Interviewer: Our target is holo-[acyl-carrier-protein] synthase from Flavonifractor: MVVGIGTDIVTKTELRPEWLKPEDPFCHATFTAMEQREGAERRDRHSYFCGRFAAKEAVFKTLGLPTDTRLPLREIEILGGDLSAPAVRLHASAAEAARRRGIRSILLTLTHNADYTVAFALAQGGPNSNEEELWQT

The starting binder is a nanobody: QVQLQESGGGLVQAGGSLRLSCAASGFTVSDNDDGWYRQAPGKEREFVAWIDSSGSIRYADSVKGRFTISRDNAKNTVYLQMNSLKPEDTAVYYCARLVGRYRGRGYYWGQGTQVTVSS

How does it sit?

Designer: All structures and outcomes here are computed, not measured, with each effect inferred by comparing modelled interfaces. Numbering runs sequentially along each chain. In CDR3, L98 and Y107 meet target F26, R101 and Y102 lie against target F60 and T67 respectively, and R105 pairs with target D8 and E14. Binder F47 and W50 cover target P25.

Interviewer: If we make D33W/Y102D, do we lose affinity?

Designer: Yes, predicted affinity falls. In CDR1, D33 forms a salt bridge with target R70, while binder Y102 rests on target T67, D68 and R70. The variant has no reliable placement. Losing the bridge or bringing an acid near target D68 could be responsible.

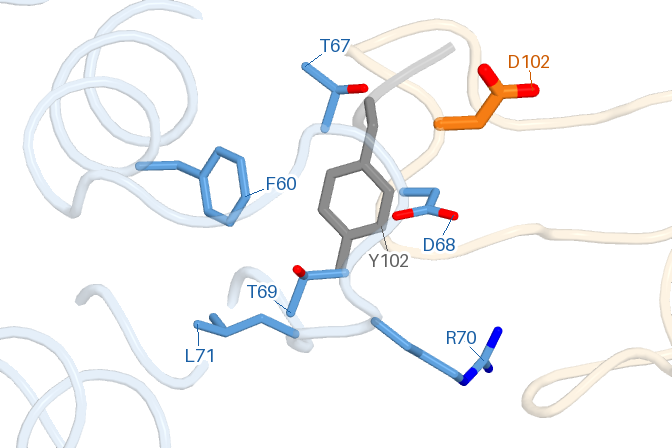
Y102D overlaid on the earlier pose near target T67, D68 and R70, with the old side chain gray, the new orange and target residues blue. Only one of the repeated predictions is pictured each time, with dashes for its possible hydrogen bonds; the description keeps to bonds found in a majority of the models.

Interviewer: Is V99L/R101P worse at binding than the start?

Designer: No, it's predicted to be far better, and becomes the current lead. In CDR3, R101 lies against target E57 and F60, whereas proline meets F60 and L73, and binder R103 gains a backbone hydrogen bond from target D68. Proline plausibly suits this hydrophobic patch. Position 99 makes no lasting contact either way, but may share the credit.

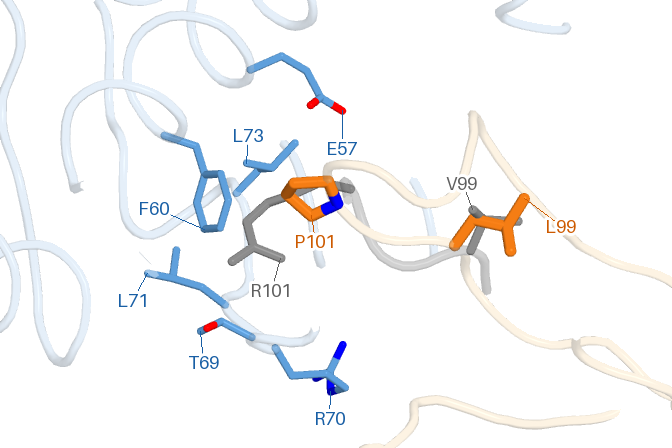
R101P and V99L with target E57, F60 and L73.

Interviewer: Does D31Y/G106L enhance binding?

Designer: No, it sharply reduces predicted binding, leaving no dependable pose. The backbone of D31 in CDR1 hydrogen-bonds to target R70, and G106 in CDR3 grazes target W19 and F26, where leucine may not fit.

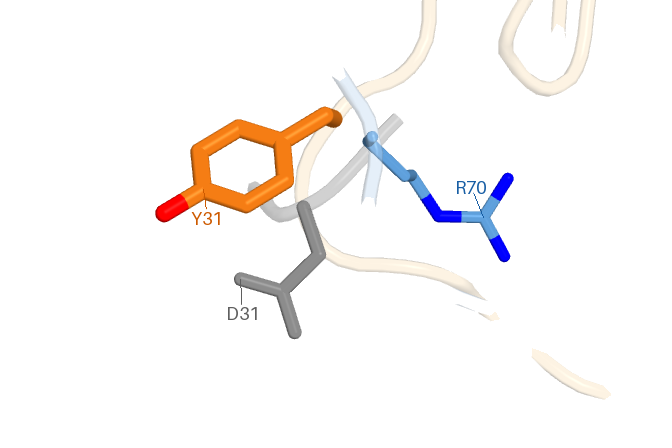
D31Y beside target R70.

Interviewer: Describe the predicted binding consequence of P101H.

Designer: Decline. Histidine keeps target F60 and L73 and hydrogen-bonds to the T67 backbone. However, binder Y102 loses target F60 and K61, and binder R103 loses its hydrogen bond, suggesting that the loop shifts unfavorably.

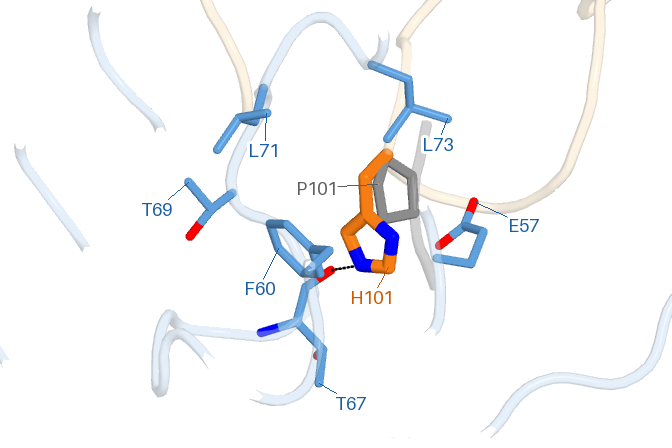
P101H with target F60, T67 and L73.

Interviewer: Does Y102A/Y107F gain or lose affinity against the current lead?

Designer: It loses a great deal of predicted affinity, and its placement is uncertain. Alanine removes a ring lying on target F60, K61 and T67. Phenylalanine removes the hydroxyl from binder Y107, which hydrogen-bonds to target D24 and the F26 backbone. Either loss might matter here.

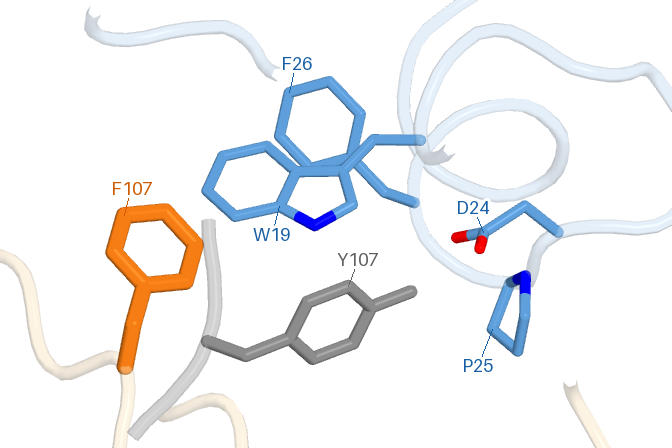
Y107F overlaid on the earlier pose near target W19, D24 and F26.

Interviewer: True or false: D34T binds less tightly than the current lead.

Designer: False; it's predicted to bind more tightly, and is carried forward. Neither residue at this CDR1 position holds a target contact, and binder R103 loses its hydrogen bond to target D68. The contacts don't explain the gain.

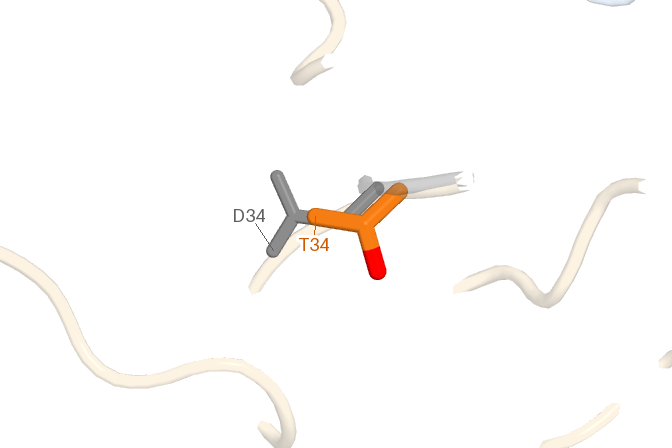
D34T, with no target residue near enough to draw.

Interviewer: If we make P101I/Y107H, do we lose affinity?

Designer: Yes, expected affinity falls steeply, with no trustworthy pose. Isoleucine gives up proline's backbone constraint beside target F60 and L73, and histidine may cover target W19 and F26 less well than tyrosine.

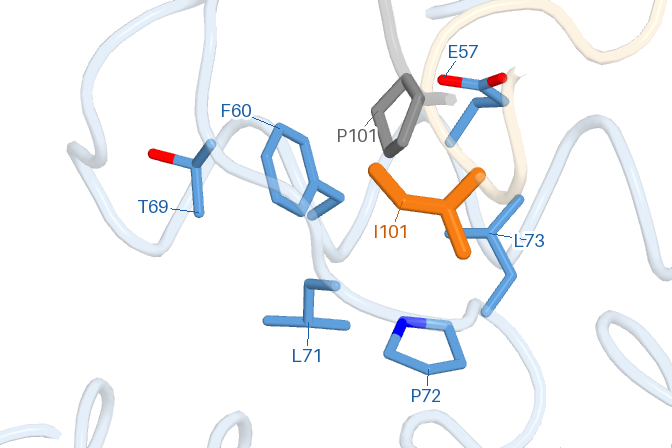
P101I overlaid on the earlier pose near target F60, L71 and L73.

Interviewer: Is R58G/L98Q worse at binding than the current lead?

Designer: Yes, far worse in the prediction, which cannot place it reliably. In CDR2, R58 hydrogen-bonds to the target's E23 backbone and leans on H28, contacts glycine cannot reach. Glutamine puts a polar group where binder L98 meets target F26. Both edits could hurt.

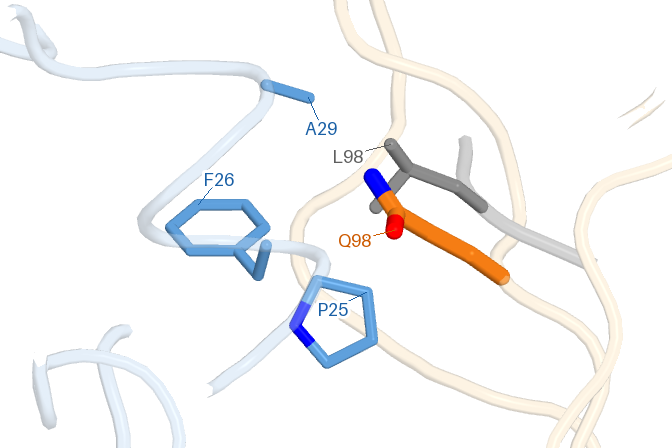
L98Q with target P25, F26 and A29.

Interviewer: Does P101S/Y107A enhance binding?

Designer: No, modelled binding is greatly reduced and the pose is unresolved. Both edits strip away nonpolar surface, probably leaving target F60, L73, W19 and F26 less covered.

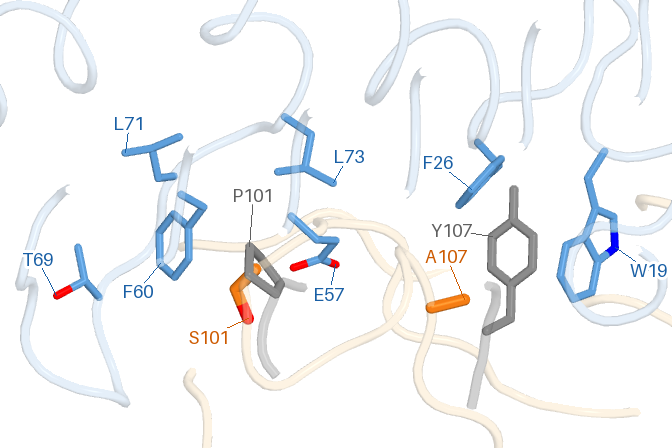
P101S and Y107A with target W19, F26, F60 and L73.

Interviewer: What is predicted for R58Q/G106V?

Designer: Decline. It is large, and no clear pose emerges. Glutamine may fall short of arginine's contacts with target E23 and H28, while valine may crowd target W19 and F26.

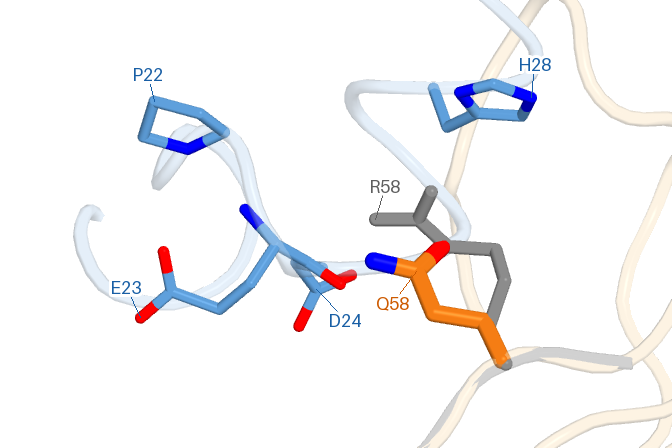
R58Q overlaid on the earlier pose near target E23 and H28.

Interviewer: Explain whether D33M gains or loses affinity.

Designer: It's predicted to lose heavily. In the current lead, D33 only brushes target A29. Methionine reaches target P25, but binder R58 loses its hydrogen bond to target E23, so the longer side chain may disturb its neighbors.

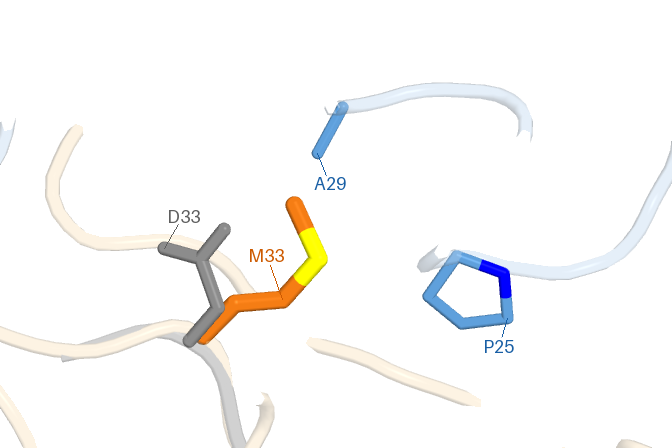
D33M with target P25 and A29.

Interviewer: True or false: Y102A/Y107F, made on the lead carrying D34T, binds less tightly than that lead.

Designer: False; it's predicted to bind more tightly, and becomes the current lead. Binder A102 keeps target F60, gives up K61 and T67, and hydrogen-bonds through its backbone to E57. Binder F107 stays on target W19 and F26 without tyrosine's hydrogen bonds, and binder P101 adds target L71. Only D34T distinguishes this from the earlier Y102A/Y107F variant, so the pair's effect appears to depend on position 34.

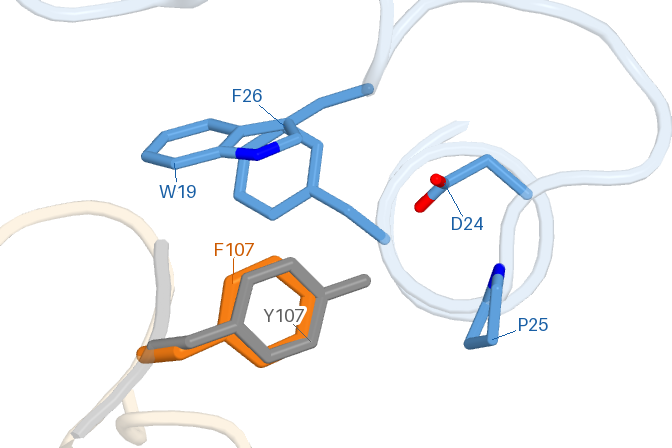
Y107F with target W19, D24 and F26.

Interviewer: If we make N32Y/G106A, do we lose affinity?

Designer: Yes, computed affinity drops sharply. Glancing contacts become fuller, with Y32 in CDR1 on target R70 and binder A106 on target W19 and F26. But binder R105 loses its salt bridge to target D8, and binder F47 and R103 lose contacts too. The added bulk may displace them.

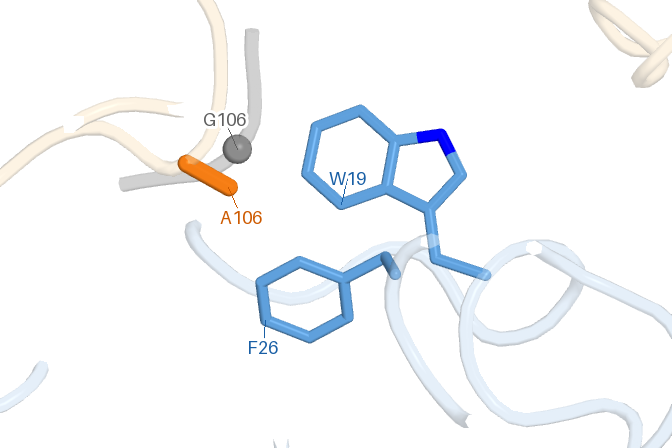
G106A with target W19 and F26.

Interviewer: Is N32I/L98F worse at binding than the current lead?

Designer: Yes, it's predicted to be much worse, with no settled pose. Binder N32 skims target R70, and binder L98 sits on target F26. Isoleucine may suit that charged neighbor poorly, or phenylalanine may be too bulky.

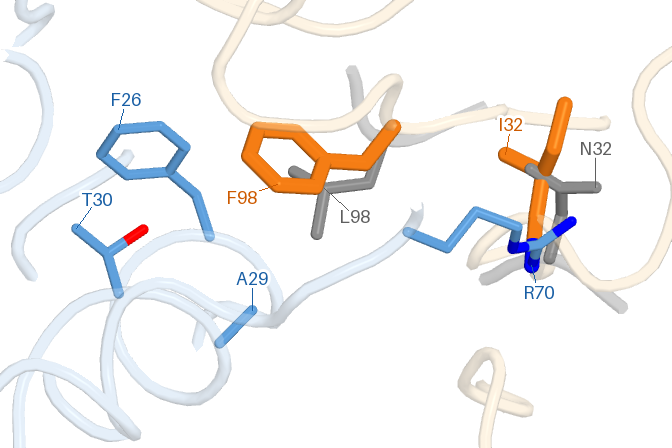
L98F and N32I with target F26, A29 and R70.

Interviewer: Does P101S/F107N enhance binding?

Designer: No, it strongly reduces predicted binding and leaves the placement in doubt. Small polar residues probably cannot replace proline against target F60, L71 and L73, or phenylalanine against target W19 and F26.

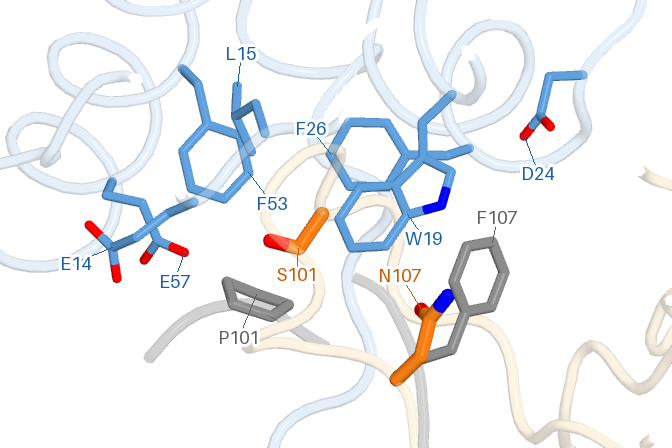
P101S and F107N overlaid on the earlier pose near target W19, F26 and E57.

Interviewer: Give the predicted binding consequence of L98M.

Designer: None. Flexible methionine keeps target F26 and adds P25 and A29, yet fares about the same. The current lead retains leucine.

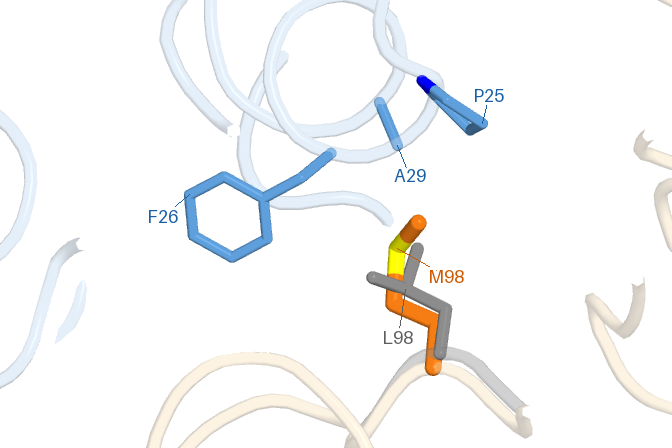
L98M with target P25, F26 and A29.

Interviewer: Does N32Y/A102P gain or lose affinity?

Designer: It loses predicted affinity by a wide margin. Tyrosine again rests on target R70, while proline trades target F60 for T67. Proline has no backbone NH, which may explain why position 102 loses its hydrogen bond to target E57. Binder G104 bonds there instead, but binder R103 leaves target D68. Neither edit can be blamed alone.

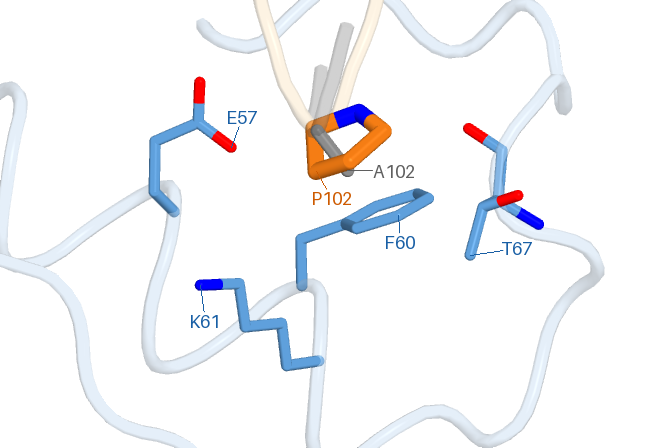
A102P with target E57, F60 and T67.

Interviewer: Which design ranks highest overall?

Designer: The one carrying D34T/V99L/R101P/Y102A/Y107F, predicted to bind far better than the start, with a confidently modelled interface: QVQLQESGGGLVQAGGSLRLSCAASGFTVSDNDTGWYRQAPGKEREFVAWIDSSGSIRYADSVKGRFTISRDNAKNTVYLQMNSLKPEDTAVYYCARLLGPARGRGFYWGQGTQVTVSS

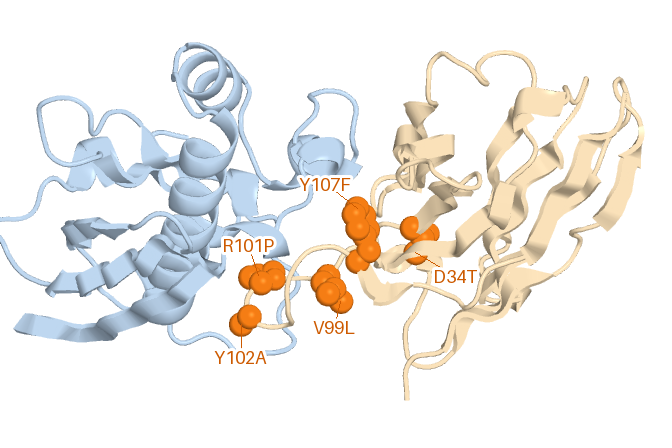
The final complex, with the target pale blue, the binder pale orange and side chains that differ from the start as orange spheres.

Interviewer: What does this target want from a binder?

Designer: The predictions favor nonpolar cover from CDR3 on two patches. Binder P101 fits target F60, L71 and L73. Binder F107 covers target W19 and F26, with leucine or methionine at 98 alongside. Alanine at 102, its backbone bonded to target E57, is favored together with F107 when the binder also carries T34.

Polar contacts surround these patches: binder R105 with target D8 and E14, binder D31 with target R70, binder Y37 with target D24, and binder R58 with the target's E23 backbone. The binder's aromatic F47 and W50 cover target P25.

The predictions disfavor histidine at binder position 101 and methionine at 33. Variants that enlarge G106, replace D31, N32 or R58, or put small or more polar residues at 98 or 107 also fare poorly, though that evidence comes only from paired edits.